The antibody Fv in this design covers a patch of a YdhG-like domain-containing protein from Furfurilactobacillus siliginis. The patch takes in one face of a helix, several strands and their neighboring loops, and it mixes aromatic rings with lysines and exposed backbone.

Target: MKLADVVTTYIESFDEPVRSRLEAVRALVHQLVPDVTEKIGYQMPAFVDQGRNLIYIGGFKDHLGVFPGVVDDQFAEYRTGKGTLQFKNNVPLPMDVIAQVVKAKHSALLKK

Starting Fv: VH: QVQLVESGPEMRKPGESLKISCKTSGYTADVPFIAWVRQLPGKGLQWMGIIVVGSSLKRYHPSVQGHVTMSTDSSLTTAYLQWSSLKASDTGIYYCARIEIDFDEEPTGVSWGQGTLVTVSS VL: DIQLTQSPDSLAVSLGERATINCKSSQSLDDYPNVDYTLAWYQHKSGQPPKLLFFWASNRASGVSDRFSGSGSGTDFTLTIDNLQAEDVALYYCQHSLYMTSNFGQGTKLEIK

In silico complex, binder last:
Amino acid sequence: MKLADVVTTYIESFDEPVRSRLEAVRALVHQLVPDVTEKIGYQMPAFVDQGRNLIYIGGFKDHLGVFPGVVDDQFAEYRTGKGTLQFKNNVPLPMDVIAQVVKAKHSALLKK
Amino acid sequence: QVQLVESGPEMRKPGESLKISCKTSGYTADVPFIAWVRQLPGKGLQWMGIIVVGSSLKRYHPSVQGHVTMSTDSSLTTAYLQWSSLKASDTGIYYCARIEIDFDEEPTGVSWGQGTLVTVSS
Amino acid sequence: DIQLTQSPDSLAVSLGERATINCKSSQSLDDYPNVDYTLAWYQHKSGQPPKLLFFWASNRASGVSDRFSGSGSGTDFTLTIDNLQAEDVALYYCQHSLYMTSNFGQGTKLEIK
Repeated sequence: MKLADVVTTYIESFDEPVRSRLEAVRALVHQLVPDVTEKIGYQMPAFVDQGRNLIYIGGFKDHLGVFPGVVDDQFAEYRTGKGTLQFKNNVPLPMDVIAQVVKAKHSALLKK
Repeated sequence: QVQLVESGPEMRKPGESLKISCKTSGYTADVPFIAWVRQLPGKGLQWMGIIVVGSSLKRYHPSVQGHVTMSTDSSLTTAYLQWSSLKASDTGIYYCARIEIDFDEEPTGVSWGQGTLVTVSS
Repeated sequence: DIQLTQSPDSLAVSLGERATINCKSSQSLDDYPNVDYTLAWYQHKSGQPPKLLFFWASNRASGVSDRFSGSGSGTDFTLTIDNLQAEDVALYYCQHSLYMTSNFGQGTKLEIK
């Protein structure tokens, strides 16, 4: 396996709709944070901005998981754990909400 | 506090099927991982695989790929390890371990079951 | 497949002295820059499940005495137990975890001399 594309390998291991949803979020993160890099951490894709973890994403049986860590209460509708947001497979993926999550986390990292 | 309780000891003959369980209780972190680790007689610890609870992702060590199946129940509180056809060489102690992640904190924890003795002999 | 080889297979150390256990990987764990790896140390006493001592080579797990230390990177990793106590008698294992694979070392038996 080529080392350069472990995130693509992860995403391709899933069936639809999860595969396309993961790829859509991947593309969104790169659009919002052009210098972001990718790795596998905790058995799932992680996006790294300037050496700091921005978010993790993961595929699940009935949802897509987004893991920014602790987030603002404005995202509480999707929050299921301390640092976990869930987006159900059976509803349209709210890309505008996910974009807001990514932007909020990116801004928080810049203030450091 | 997470607790893992494994099913009791099992005795089987070669060629028989078996399903052992690992039930979790107590407070859990964001995304749990269940690993299976065994100790065969006269040998050290062997990692068998990991399942991401609630996900389709499973990873088996090559030495057990195709021989065992890991799964979870619909409530996502019980992990299973099963054989369709046991071998005498499967005799050993089988541990489940829950790896917990906190995306805000660097250190993670591992909770262990008490072990299930599986004896396979004719 | 990345294999871990521990040395020695067994050792006996006097109370109050230092025990040193080495773990060597067949390939550098740093060769996978796009994949986080863990190098963990476990203590395993008869009749008990394994106990995590260190993760990421040198990060001490909760409840582990400061007499224990972990170090190393790449291919060579070390567990050190200072001021050895009777309660430290156990089997000790290193373990790596990468995205695709995980293995334990063969184990090291630690005894009181």

All structures and binding effects here are computed, with nothing measured. Binder residues carry HC or LC for heavy or light chain, and unprefixed residues are the target's. Numbering is sequential along each chain. Each candidate is made from, and compared with, the best design so far, called the baseline.

## Candidate 1: LC 33

The swap LC P33E, in CDR-L1, is predicted to strengthen binding. Neither residue holds a lasting target contact, so the effect may be indirect, perhaps through freeing the loop from proline's constraint. LC Asn34 now rests against Lys39, and Gln43 trades its hydrogen bond with HC Arg59 for bonds to the CDR-L3 backbone. The swap is kept.

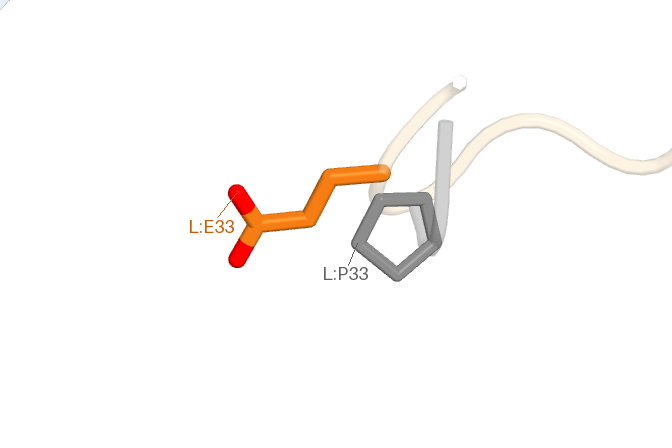
LC P33E, with the old side chain gray and the new one orange; target residues, blue in close-ups, are too distant to appear. Here and below, any dashes link polar atoms that lie close in one sampled model; the text goes by what most predictions agree on, which may be fewer bonds.

## Candidate 2: HC 29, 31 and 102

Together, HC A29Y, V31I and D102W are strongly disfavored by the calculation. HC Ile31 keeps valine's contacts with Met44 and Phe67. HC Trp102 lies against Lys82 but cannot complement its charge, and nearby HC Asp104 lets go of Gly69 and Val70. A disturbed CDR-H3 is one plausible cause.

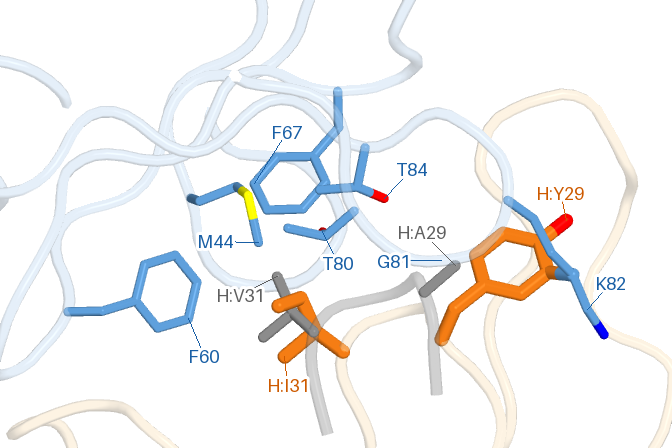
HC V31I and A29Y, with target Met44, Phe60, Phe67 and Thr84.

## Candidate 3: HC 52 and 57

With HC V52E and L57N in CDR-H2, computed binding goes down sharply. In the baseline, HC Leu57 sits against Tyr10 and Phe14, while HC Val52 grazes Phe60. Polar replacements probably suit these rings poorly, but the candidate cannot be placed reliably, so its contacts are unknown.

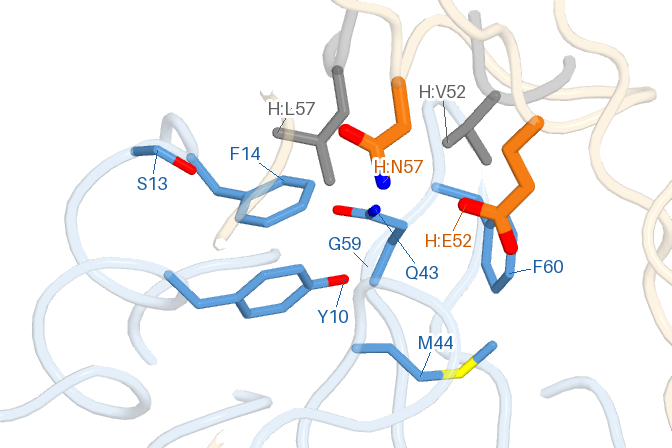
HC L57N and V52E, with target Tyr10, Phe14 and Phe60.

## Candidate 4: HC 54 and 101, LC 34

Combining HC G54Y and I101A with LC N34M is predicted to be highly deleterious. Backbone hydrogen bonds from HC Gly54 to Lys61 and from LC Asn34 to Ile40 give way to packing, and the binder shifts. HC Ala101 still meets Tyr42. The lost bonds may help hold the loops in register.

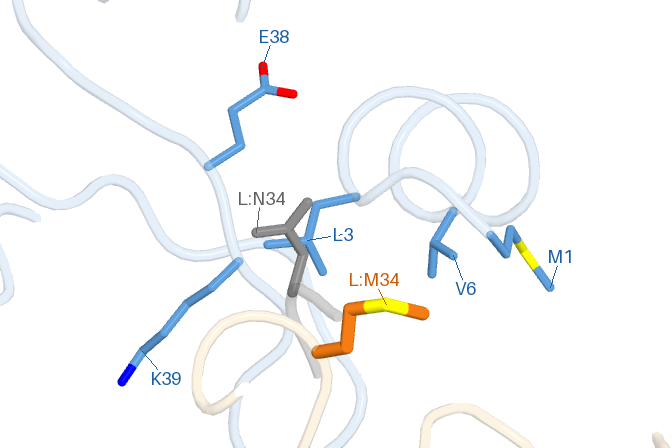
LC N34M, with target Leu3, Val6 and Lys39.

## Candidate 5: HC 55 and 57, LC 100

The predicted effect of HC S55W and L57W with LC M100V is negative. HC Trp55 reaches Tyr10 and Phe14, but HC position 57 gives up those same rings, and CDR-L3 loses backbone bonds to Gln43. The added bulk seems to redistribute contacts without improving the fit.

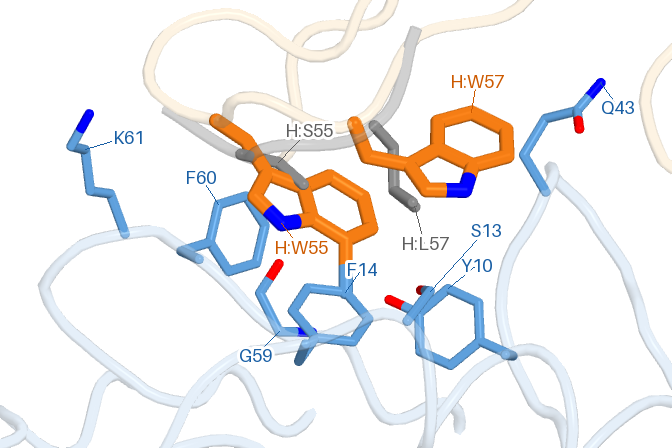
HC S55W and L57W, with target Tyr10, Phe14, Gln43 and Phe60.

## Candidate 6: HC 30 and LC 98

Computed binding goes up with HC D30L and LC L98G, and both enter the baseline. HC Leu30 loses aspartate's hydrogen bond to Thr84, while LC Gly98 keeps the backbone bond to Gln43. Elsewhere, HC Phe103 gains Gly83 and LC Asn34 moves from Lys39 to Ala4. Neither swap adds a contact of its own, suggesting that the loops settle differently.

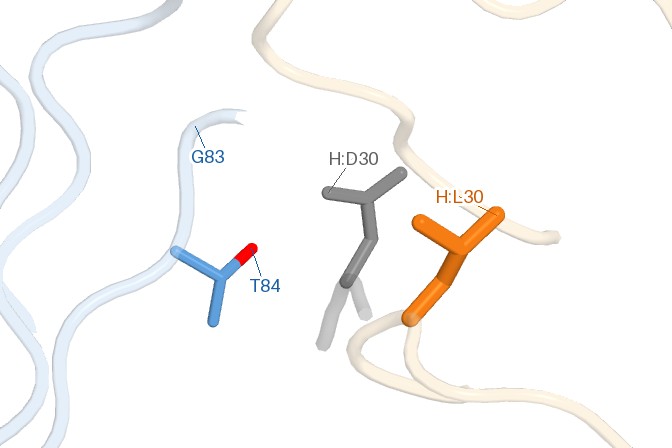
HC D30L, with target Gly83 and Thr84.

## Candidate 7: LC 98 and 99

The CDR-L3 pair LC G98L and Y99G is predicted to be neutral. The tyrosine's packing against Val6 and Ile40 disappears, but LC Leu98 leans on Tyr42 and pairs its backbone with those of Tyr42 and Gln43. Gain and loss may cancel, and the baseline stands.

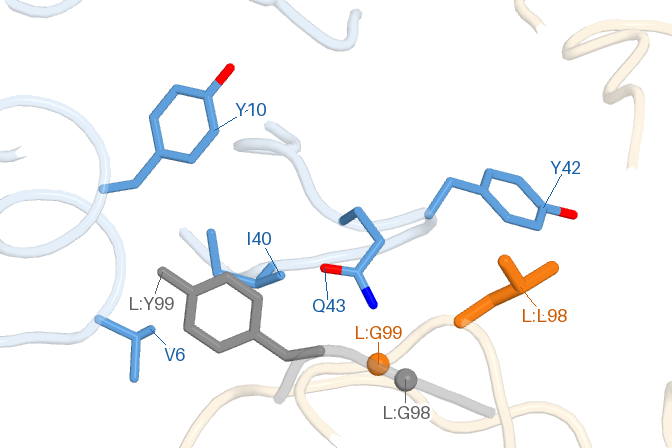
LC Y99G and G98L, with target Val6, Ile40, Tyr42 and Gln43.

## Candidate 8: HC 103

On its own, HC F103G is predicted to weaken binding. This CDR-H3 phenylalanine nestles among Tyr42, Met44, Tyr56, Phe67 and Gly83. Glycine only brushes Pro68 and Gly83, and the binder shifts. The ring likely anchors the loop in a largely hydrophobic site.

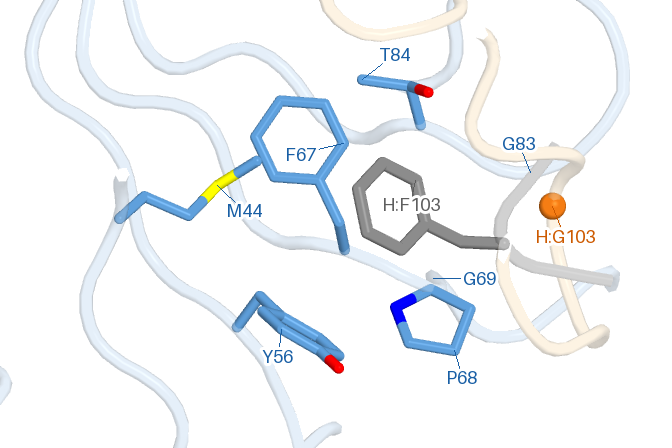
HC F103G, with target Met44, Tyr56, Phe67 and Gly83.

## Candidate 9: HC 30

The reversion HC L30D leaves computed binding about level and is not kept. Where leucine makes no lasting contact, aspartate hydrogen bonds to the Lys82 backbone, perhaps only repaying the cost of shedding water. This indifference points to LC L98G as the useful swap in candidate 6.

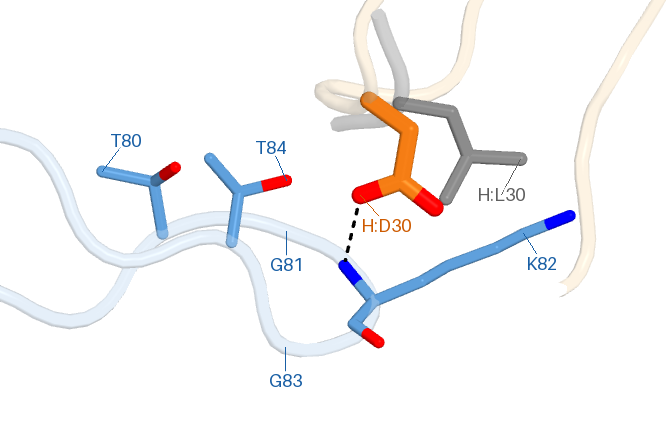
HC L30D, with the target loop from Thr80 to Thr84.

## Candidate 10: HC 57 and 103, LC 99

HC L57V and F103G with LC Y99W are disfavored by the calculation. LC Trp99 extends its packing to Tyr10 and Gln43, but HC Val57 loses Tyr10 and HC Gly103 keeps none of phenylalanine's contacts. The other swaps apparently cannot make up for that missing ring.

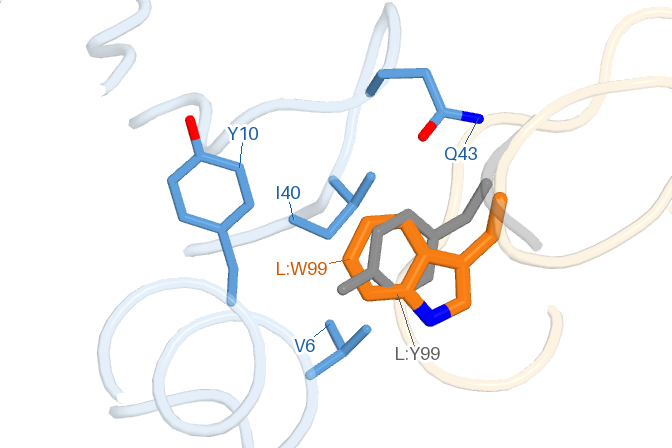
LC Y99W, with target Val6, Tyr10, Ile40 and Gln43.

## Candidate 11: HC 52 and 103, LC 33

For HC V52G and F103I with LC E33L, the predicted effect is strongly negative. Neither HC Ile103 nor HC Gly52 holds on to the target, and LC Leu33 merely grazes Val6, as glutamate does. A branched side chain may be a poor substitute for the flat ring, though that swap is not tested alone.

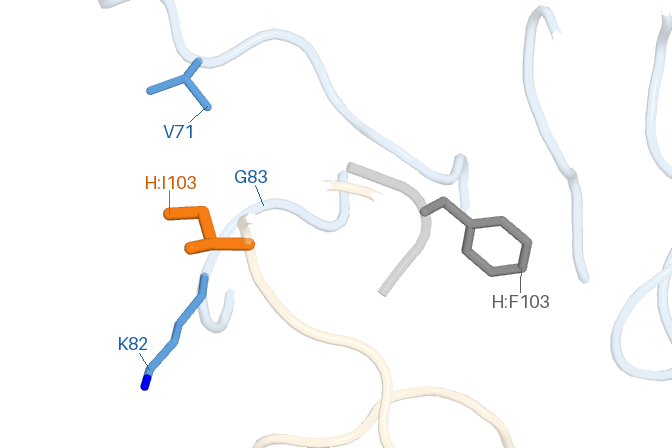
HC F103I, with the old binder overlaid on the new pose near target Val71, Lys82 and Gly83.

## Candidate 12: LC 98

LC G98L alone is predicted to weaken binding greatly. Its backbone bond to Gln43 survives, but HC Leu57 loses Phe14 and LC Trp56 loses a hydrogen bond to Tyr42. Since leucine is tolerated beside LC Gly99 in candidate 7, this loop may benefit from a glycine's room or flexibility at either position. The contacts do not explain why the drop is so large.

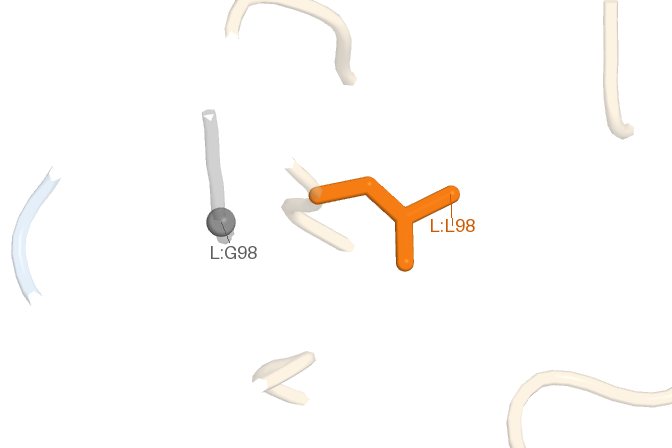
LC G98L, with no target residue near enough to draw.

## Candidate 13: HC 30 and 56, LC 31

HC L30D and S56P with LC D31E are predicted to be beneficial, and all three are carried forward. HC Pro56 packs against Phe14 and Phe60, where serine only skims Phe14 and Lys61. HC Asp30 makes glancing contacts, and LC Glu31 makes no lasting ones. Proline's nonpolar ring is an attractive explanation, but its share cannot be separated from the others'.

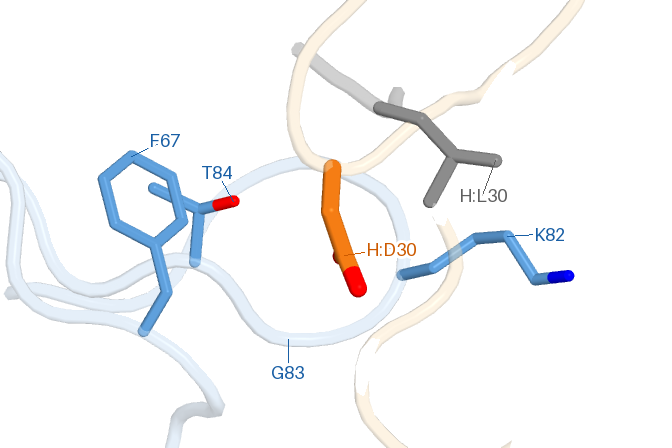
HC L30D, with target Phe67, Lys82, Gly83 and Thr84.

## Candidate 14: HC 55, LC 34 and 35

Computed binding goes down steeply with HC S55H plus LC N34T and V35P. HC His55 keeps serine's contacts and adds a hydrogen bond to Tyr10, yet HC Pro56 loses Phe60 and HC Leu57 loses Phe14. LC Thr34 lacks asparagine's backbone bond to Ile40. Crowding in CDR-H2 or a reshaped CDR-L1 could be responsible.

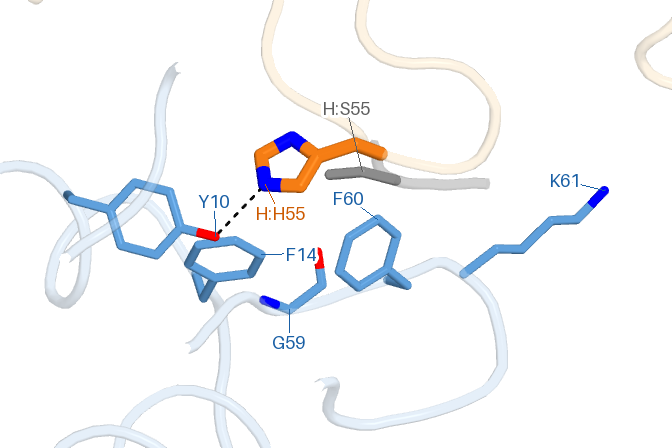
HC S55H, with target Tyr10, Phe14, Gly59 and Phe60.

## Candidate 15: HC 54 and 55, LC 56

The combination of HC G54F and S55L with LC W56Y is predicted to be deleterious. The new HC side chains find packing partners, but the hydrogen bonds to the Lys61 and Gly59 backbones vanish and the binder moves. LC Tyr56 keeps Tyr42 and adds a hydrogen bond to it. Bulk may again be spoiling the close approach of CDR-H2.

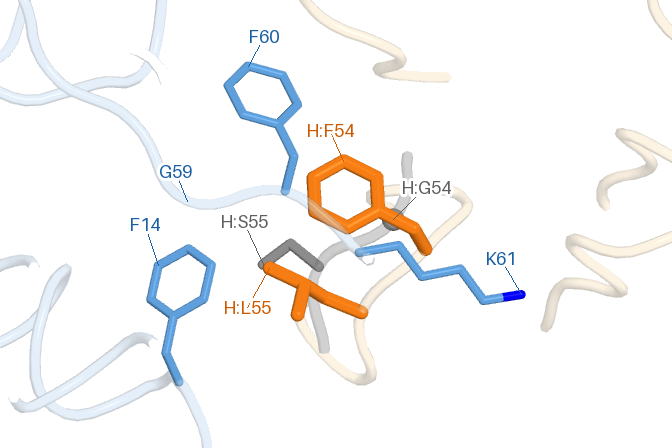
HC S55L and G54F, with the old binder overlaid on the new pose near target Phe14, Gly59, Phe60 and Lys61.

## What the target wants

The best design is candidate 13, strongly favored by the calculation over the start and modelled with a confident interface. It carries HC S56P and LC D31E, P33E and L98G, with HC Asp30 restored.

Final Fv: VH: QVQLVESGPEMRKPGESLKISCKTSGYTADVPFIAWVRQLPGKGLQWMGIIVVGSPLKRYHPSVQGHVTMSTDSSLTTAYLQWSSLKASDTGIYYCARIEIDFDEEPTGVSWGQGTLVTVSS VL: DIQLTQSPDSLAVSLGERATINCKSSQSLDEYENVDYTLAWYQHKSGQPPKLLFFWASNRASGVSDRFSGSGSGTDFTLTIDNLQAEDVALYYCQHSGYMTSNFGQGTKLEIK

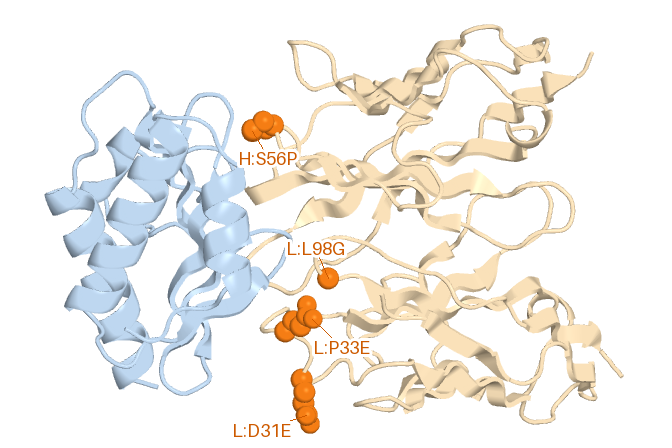
The final complex, with the target pale blue, the binder pale orange and side chains that differ from the start as orange spheres.

The predictions favor nonpolar cover for the target's aromatic rings. The clearest case is an aromatic side chain at HC 103, against Tyr42, Tyr56 and Phe67. Compact hydrophobic residues, HC Pro56 and HC Leu57, appear to suit Tyr10, Phe14 and Phe60. In CDR-L3, glycine is preferred at LC 98 when LC Tyr99 lies against the helix and Ile40.

Polar contacts complete the modelled fit. Small HC Gly54 and HC Ser55 bond to the backbone at Lys61 and Gly59, while LC Asn34 and LC Asp36 pair with the Ile40 backbone. Acidic HC Asp102 and LC Asp36 form salt bridges with Lys82 and Lys39.

The calculation argues against removing the HC 103 ring or placing LC Leu98 beside LC Tyr99. Less certainly, since the evidence comes from combined swaps, it disfavors bulk at HC 54 and 55, polar residues at HC 52 and 57, and changes that pull CDR-L1 away from the Ile40 backbone.